# A minibinder on the helical face of a DUF4411 family protein

The binder covers a largely helical surface of its target, a DUF4411 family protein from Pseudomonadota. Nonpolar side chains mingle there with polar and charged ones, bordered by loops. The binder has 66 residues and three helices.

Target sequence: MANQYIIDSNVFIQGKNFHYHFSFCEGFWDWVHEGFEKGVVYSIGKVRAELLAGKKGDEARSWAEGMPDGFFLEDVGDLDVMREYGHVMNWAAADTHYQKAALLRFAEATRADAFLLAYARAHGHIVVTQELSQPEKRKEVPIPDAATKIGKIKTVTIYDLLKKHARPTFVFKT

Starting design: SKKEKFLEFFKKKLKEKLGEEFSEDDVELSIDMYDKIEEEVKESKLGIDLEEFLNEVTEDFIEQLQ

Predicted complex (target, then binder):
Amino acid sequence: MANQYIIDSNVFIQGKNFHYHFSFCEGFWDWVHEGFEKGVVYSIGKVRAELLAGKKGDEARSWAEGMPDGFFLEDVGDLDVMREYGHVMNWAAADTHYQKAALLRFAEATRADAFLLAYARAHGHIVVTQELSQPEKRKEVPIPDAATKIGKIKTVTIYDLLKKHARPTFVFKT
Amino acid sequence: SKKEKFLEFFKKKLKEKLGEEFSEDDVELSIDMYDKIEEEVKESKLGIDLEEFLNEVTEDFIEQLQ
Repeated sequence: MANQYIIDSNVFIQGKNFHYHFSFCEGFWDWVHEGFEKGVVYSIGKVRAELLAGKKGDEARSWAEGMPDGFFLEDVGDLDVMREYGHVMNWAAADTHYQKAALLRFAEATRADAFLLAYARAHGHIVVTQELSQPEKRKEVPIPDAATKIGKIKTVTIYDLLKKHARPTFVFKT
Repeated sequence: SKKEKFLEFFKKKLKEKLGEEFSEDDVELSIDMYDKIEEEVKESKLGIDLEEFLNEVTEDFIEQLQ
């Protein structure tokens, strides 16, 4: 079976601010669009909401507004996703490793993290993140570590996805 | 409230399954998490009964722990 991916909001936000800035790397944003057209790359409604909360004129916001229907998958209105969200939130309520403040930040309604994990658990998509595993950290809940503790969720980094699905090309501009 | 009774049930079940004790800080965290579930259920417009939903997902979670 071909893998399908859902991309975390921080990939887009850090991409816009630093790694894939529109001034030199419009290709990243076109590549994400192409990945969707090929049936491989998606995100979710909660991620769209985070991007749209950006200021008017923000390039990541404008990009998200322009993405085709179906790129941002239904999360809150999907009963299977909602059930898995209940599972994720019960995990957060029962966890004894992370600081309470870290769990509260993870669970904020404006963050997509819990719903990304829920979506992946419900439908089997691989979560794409920029976060690295930090198993001893208690002050933050990294997506890959939460995925491991919750179970039945696969994650990769955006760099793993680029290595697998991007063609290497650099052209020096004079 | 119904949430408080539900959380006492959840705390009891976790202790029985995992041998873990919930502190008062853990109870407050659980209330916060269930408030967020309630908010998302309302936003979903799926017409879900909240009490039935919480009972179902929490029993399923506890069952998966052992």

All structures and binding effects here are computer predictions, not measurements. Each mutant is compared with the baseline, the best design so far, and its mutations are kept only if it outranks that baseline. Mutated positions belong to the binder, and the residues they contact belong to the target.

## Helix 2 and its flanking loops

Q: Helix 2 sets K36 against M89 and A107, while E40 pairs with K46 and touches M82, Y85 and F115. Loop residue L46 covers G77 and L79, and T58 in helix 3 hydrogen-bonds to N90. Does K36F/E40L/L46D/T58N make a weaker predicted binder?

A: Yes, far weaker, with no reliable placement on the target. Removing a salt bridge and putting charge beside L79 may both contribute.

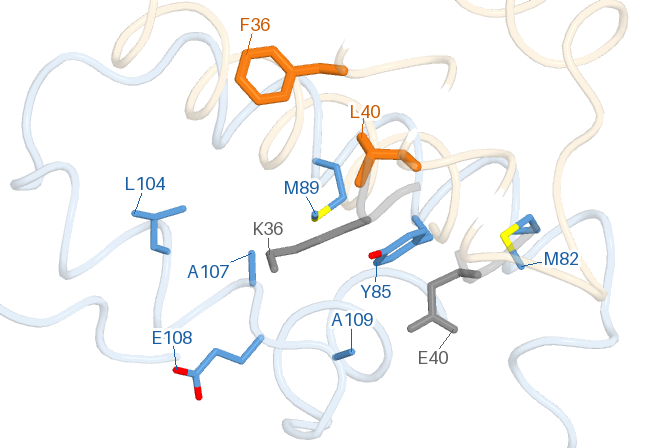
Binder mutations E40L and K36F overlaid on the baseline pose near target Y85 and M89, with old side chains gray, new ones orange and target residues blue. Dashes in these pictures mark polar contacts in a single prediction; the text goes by what most predictions agree on, which may be fewer bonds.

Q: F10 in helix 1 rests on A93, loop residue E20 grazes T96, and L46 covers G77 and L79. Is F10M/E20M/L46M predicted to be enhancing, neutral or detrimental?

A: Strongly detrimental. M10 only brushes N90, and M20 only A94. M46 keeps L79, but binder I48 loses it. Flexible methionines may fit less snugly than a ring or a branched chain.

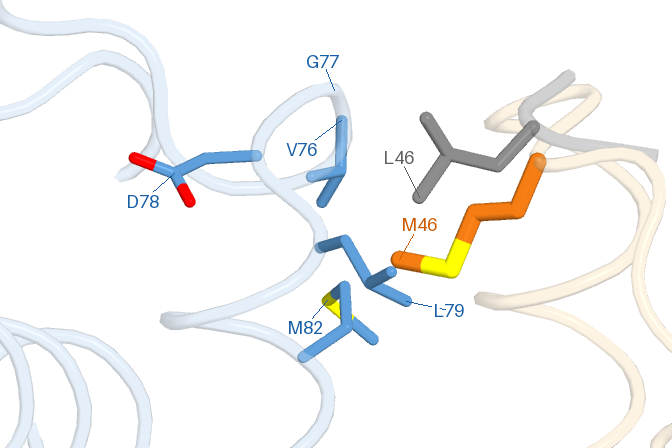
Binder mutation L46M beside target G77, L79 and M82.

Q: In helix 2, M33 nestles among M89, A92, A93, L103, L104 and A107, Y34 hydrogen-bonds to N90, and V41 touches M82. E56 in helix 3 pairs with R83. After M33A/Y34H/V41N/E56R, does predicted binding go down?

A: Yes, steeply, and no dependable pose emerges. Alanine probably leaves a gap, while arginine would face the like charge of R83.

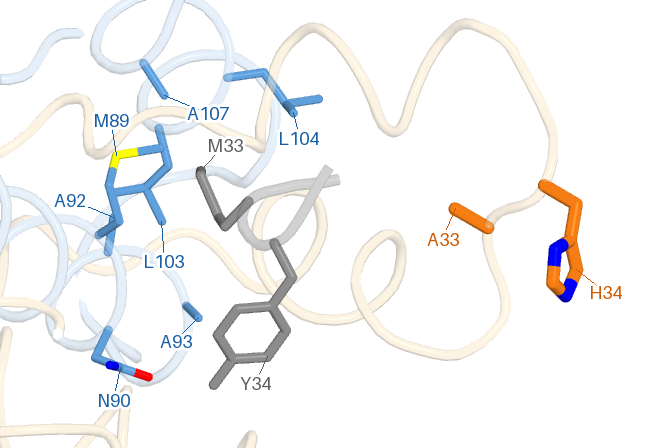
Binder mutations M33A and Y34H overlaid on the baseline pose near target M89, N90 and L103.

Q: Consider D32P/Y34T/E56D, where D32 leans on L104, Y34 bonds to N90 and E56 pairs with R83. Does it raise, lower or preserve predicted binding?

A: It lowers it greatly, leaving the pose uncertain. Proline lacks the backbone NH a helix needs, and the other, shorter replacements may not reach their partners.

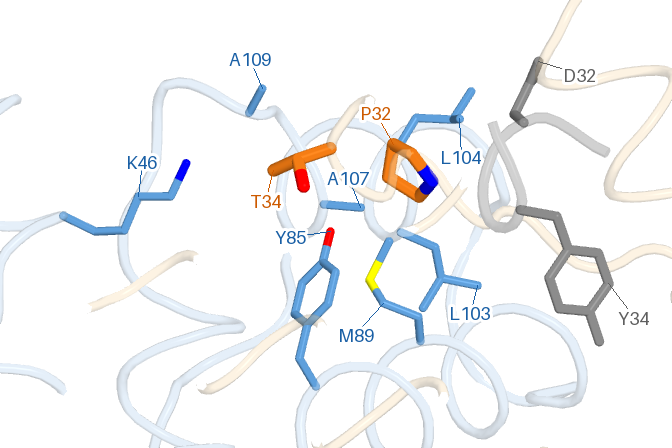
Binder mutations D32P and Y34T overlaid on the baseline pose near target M89 and L104.

Q: L14 in helix 1 touches A94, while E43 and S44, where helix 2 ends, touch V76. Does L14R/E43Q/S44Q weaken or strengthen predicted binding?

A: It weakens it greatly. R14 and Q44 keep their partners, but Q43 has none. Binder M33 loses L103 and L104, and binder V41 loses M82, suggesting that helix 2 sits less well.

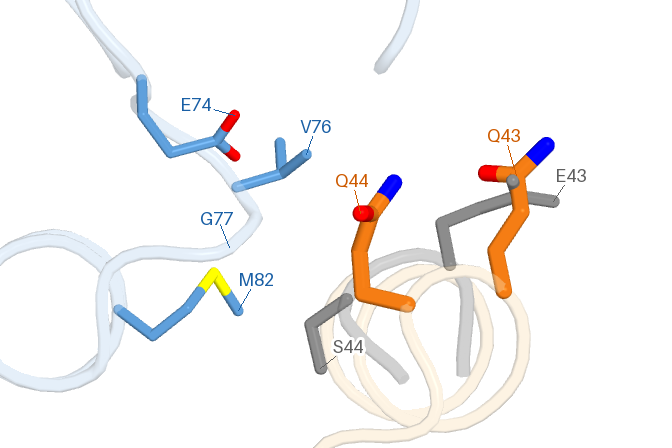
Binder mutations S44Q and E43Q near target V76 and G77.

## Helix 3 and the helix beside it

Q: Along helix 3, F53 lies on M82 and R83, V57 on R83 and G86, and T58 bonds to N90. Do the predictions say F53M/V57F/T58S favors or disfavors binding?

A: It strongly disfavors binding. M53 and F57 both lose R83, and S58 loses N90, although the F57 backbone bonds there. Binder F61 leaves H87 and W91. A bulky ring over G86 may displace the helix.

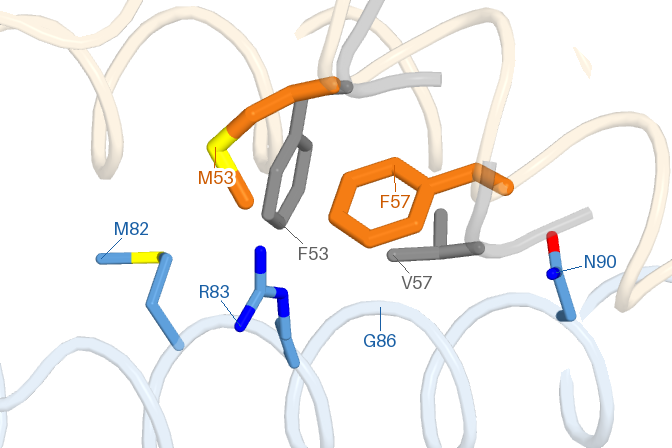
Binder mutations V57F and F53M facing target M82, R83, G86 and N90.

Q: I37 in helix 2 touches M89, F53 lies on M82 and R83, and F61 in helix 3 spans H87, N90, W91 and A94. Does I37L/F53M/F61Q make a weaker predicted binder?

A: Yes, much weaker. L37 shifts to Y85 and G86, and M53 loses M82. Q61 bonds to the H87 backbone but gives up W91 and A94, probably a poor trade for aromatic packing.

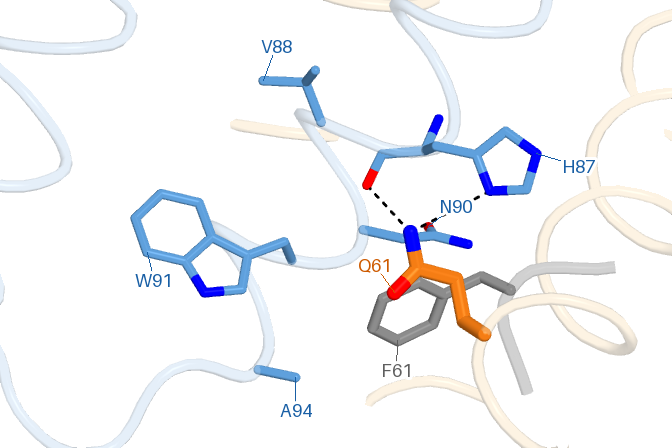
Binder mutation F61Q near target H87, N90, W91 and A94.

Q: K36 touches M89 and A107, S44 touches V76, and L46 covers G77 and L79. Classify the predicted effect of K36Y/S44A/L46N: enhancing, neutral or detrimental?

A: Highly detrimental. Y36 adds E108 and A44 keeps V76. N46 bonds to the G77 backbone but abandons L79, and binder M33 loses L103 and L104. Lost nonpolar contact may outweigh the gains.

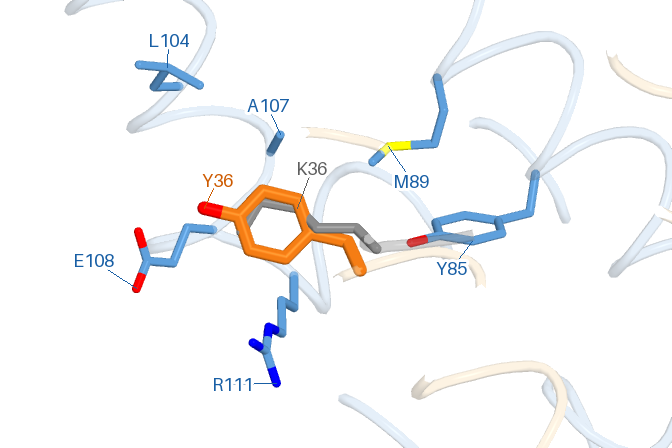
Binder mutation K36Y near target M89, A107 and E108.

Q: K15 in helix 1 has no lasting partner. D26 in helix 2 pairs with K100, E40 pairs with K46, and F53 lies on M82 and R83. After K15A/D26S/E40L/F53I, does predicted binding drop?

A: Yes, sharply, with no trustworthy pose. Salt bridges disappear along with the ring at 53, perhaps with nothing to compensate.

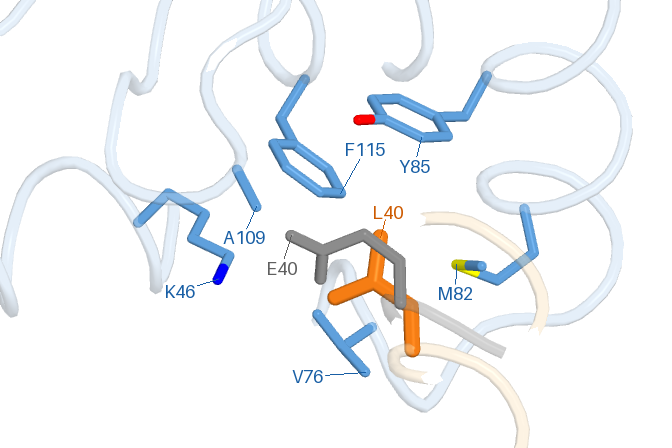
Binder mutation E40L near target K46, M82, Y85 and F115.

## Around the target's A93 and K100

Q: Consider F10Y/L29R/F53V. F10 touches A93, L29 in helix 2 fits among A93, K100, L103 and L104, and F53 lies on M82 and R83. Is predicted binding raised, lowered or preserved?

A: Greatly lowered, and the binder finds no convincing position. Arginine seems ill suited to a leucine patch beside a lysine, and valine covers less than phenylalanine.

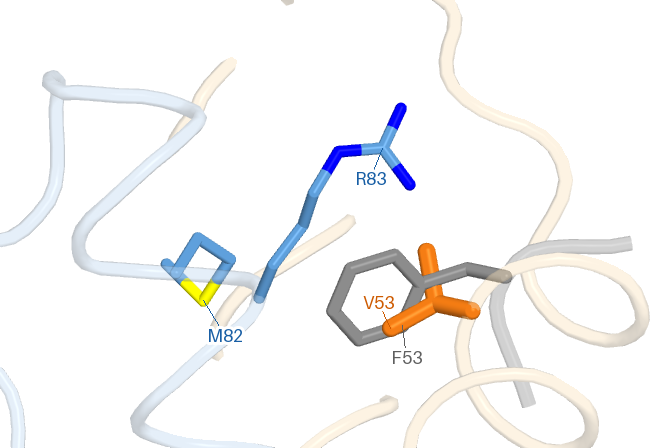
Binder mutation F53V overlaid on the baseline pose beside target M82 and R83.

Q: D26 pairs with K100, V57 touches R83 and G86, and T58 bonds to N90. Does D26W/V57D/T58Q weaken or strengthen predicted binding?

A: It weakens it severely, and the pose is unresolved. Burying aspartate against G86 could be costly, though no mutation is tested alone.

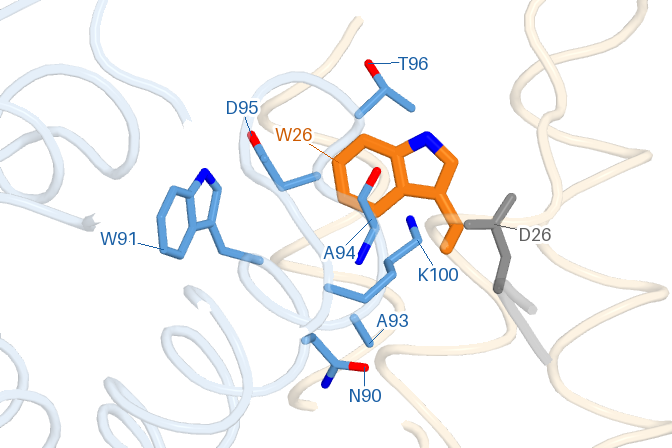
Binder mutation D26W overlaid on the baseline pose near target D95, T96 and K100.

Q: D26 pairs with K100, L29 fits among A93, K100, L103 and L104, and K36 touches M89 and A107. Comment on whether D26R/L29I/K36V favors or disfavors predicted binding.

A: It favors binding and becomes the baseline. R26 touches T96 and bonds to the backbone of D95 and Y98. I29 keeps A93, L103 and L104, while V36 meets M89 and A109. Arginine's long reach and hydrogen-bond donors plausibly suit this loop, but the credit is shared.

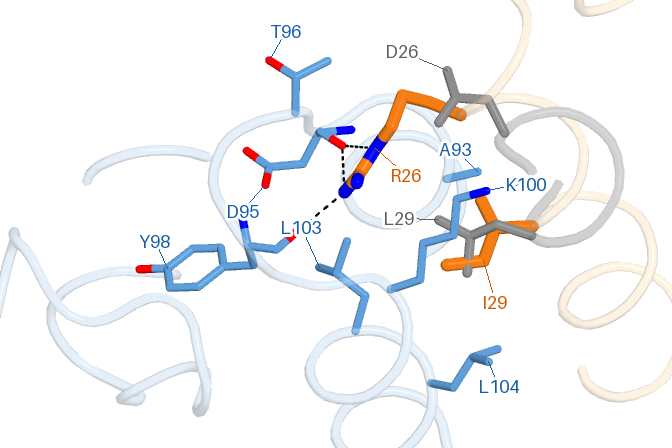
Binder mutations L29I and D26R near target D95, Y98, L103 and L104.

Q: Along helix 2, R26 bonds to the backbone of D95 and Y98, E28 grazes K100, and E43 touches V76. Does R26F/E28L/E43Y make a weaker predicted binder?

A: Yes, far weaker, with no credible pose. Phenylalanine's ring cannot supply arginine's hydrogen bonds, a likely part of the loss.

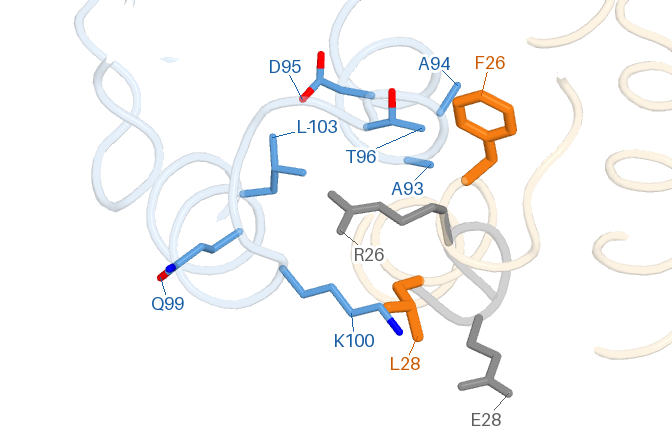
Binder mutations R26F and E28L overlaid on the baseline pose near target D95, T96 and K100.

Q: E28 grazes K100, and M33 now touches M89, A92 and L103. Q64 in helix 3 rests on H87 and bonds to R121. Is E28K/M33S/Q64W predicted to be enhancing, neutral or detrimental?

A: Very detrimental, and the placement is unreliable. Serine, like alanine earlier, may be too short at 33, and K28 could repel K100.

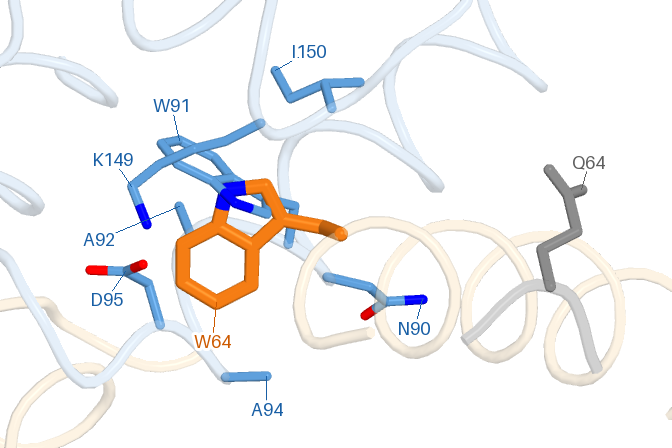
Binder mutation Q64W overlaid on the baseline pose near target N90, W91 and A94.

Q: In helix 2, V27 has no lasting partner, S30 skims A93, and M33 touches M89, A92 and L103. After V27L/S30I/M33Q, does predicted binding go down?

A: No, it goes up, and this is the new baseline. L27 still has no partner, but I30 settles against A93. Q33 keeps M89 and bonds to N90 and the G86 backbone, so a long chain with a polar tip seems to suit this spot. Binder R26 exchanges its Y98 bond for one to the A93 backbone.

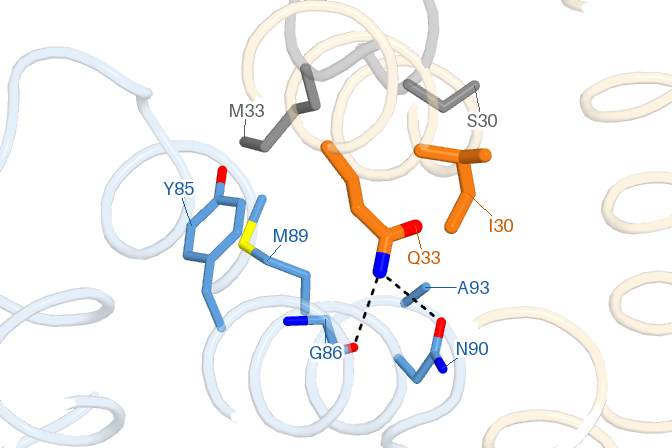
Binder mutations M33Q and S30I near target G86, M89, N90 and A93, with the old binder overlaid on the new pose.

## The two ends of the contact surface

Q: Consider L14A/L18E/E28K/F53M. In helix 1, L14 touches A93 and A94, and L18 skims A93 through T96. E28 now rests on L104, and F53 on L79, M82 and R83. Is predicted binding raised, lowered or preserved?

A: Lowered by a wide margin. A14 loses contact and M53 loses L79, while E18 still grazes the target and K28 keeps L104. Reduced nonpolar coverage is a plausible cause.

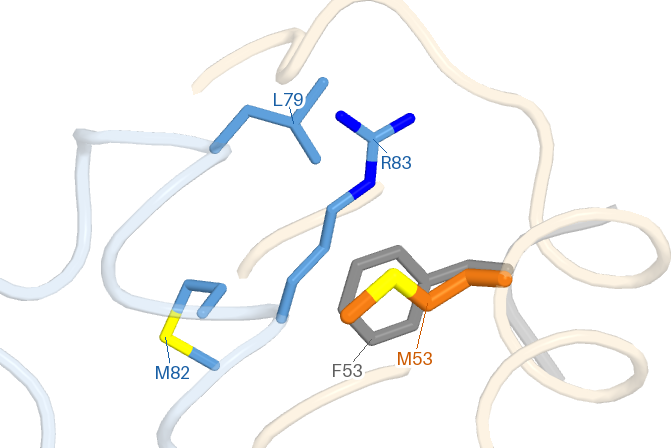
Binder mutation F53M beside target L79, M82 and R83.

Q: R26 bonds to the backbone of A93 and D95, V36 now touches Y85 and F115, and V41 has no lasting partner. Does R26D/V36F/V41I weaken or strengthen predicted binding?

A: It weakens it greatly. F36 adds A109 and I41 gains nothing. D26 merely brushes A93, and binder Q33 trades its N90 bond for others. Aspartate probably cannot replace arginine as a donor to the backbone.

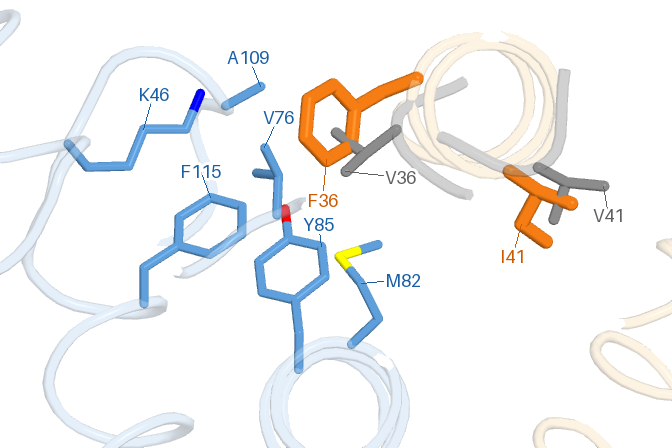
Binder mutations V36F and V41I near target M82, Y85, A109 and F115.

Q: In helix 2, D25 pairs with K100 and E40 now touches V76. S44 and the terminal Q66 lack steady partners. Does D25W/E40Y/S44G/Q66N favor or disfavor predicted binding?

A: It favors binding and replaces the baseline. W25 spreads over K100, L103 and L104, and Y40 keeps V76 while hydrogen-bonding to K46. G44 and N66 make no steady contact. The rings may help by covering nonpolar surface at both ends of helix 2.

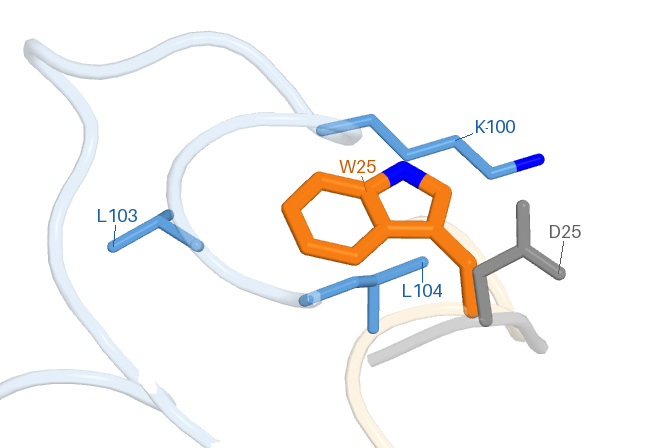
Binder mutation D25W against target K100, L103 and L104.

Q: F10 now touches N90, L18 skims A94 and T96, and L46 covers G77, D78, L79 and M82. Does F10Y/L18H/L46M make a weaker predicted binder?

A: Yes, weaker. Y10 adds a bond to N90, but H18 loses contact and M46 keeps only L79 and M82. Binder L14 also leaves A94. Leucine's branched shape may fit the target loop better.

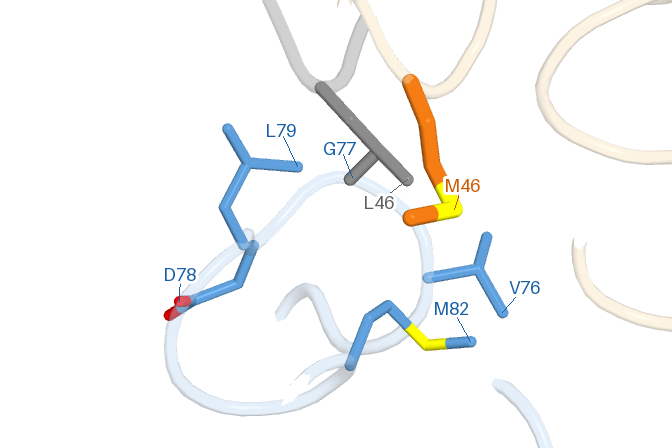
Binder mutation L46M near target G77, D78, L79 and M82.

## The whole interface

The best design carries D26R/L29I/K36V, V27L/S30I/M33Q and D25W/E40Y/S44G/Q66N. It has a confidently modelled interface and far better predicted binding than the start.

Final design: SKKEKFLEFFKKKLKEKLGEEFSEWRLEIIIDQYDVIEEYVKEGKLGIDLEEFLNEVTEDFIEQLN

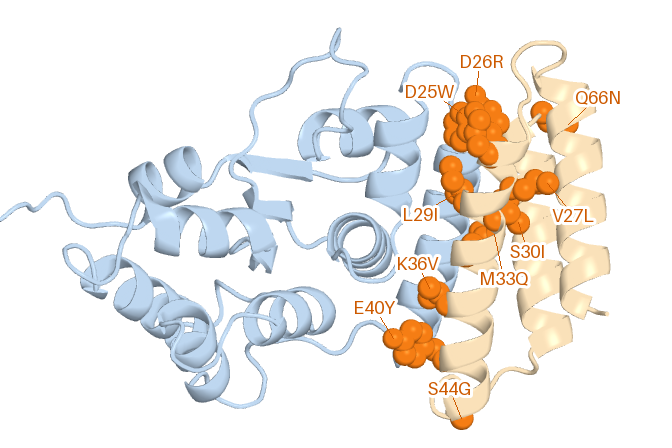
The final complex, with the target pale blue, the binder pale orange and side chains that differ from the start as orange spheres.

Because mutations came in groups, each position's preference is an inference. The predictions favor a helix 2 with a broad aromatic at 25 over the target's K100, L103 and L104, and branched nonpolar residues at 29 and 30 by its A93. They favor arginine at 26 for backbone hydrogen bonds and glutamine at 33 to reach the target's G86 and N90. Compact valine suits 36, and tyrosine suits 40, beside the target's K46 and V76.

Elsewhere they favor keeping binder L14 against target A94, L46 against L79, F53 against M82 and R83, E56 paired with R83, and V57, F61 and Q64 along the helix bearing H87 and N90.

They disfavor mutants with proline in helix 2, charge at 29 or 57, very short side chains at 33, rings at 36, or replacements for binder L46 and F53. A new hydrogen bond is no assurance of better predicted binding when nonpolar contact is lost with it.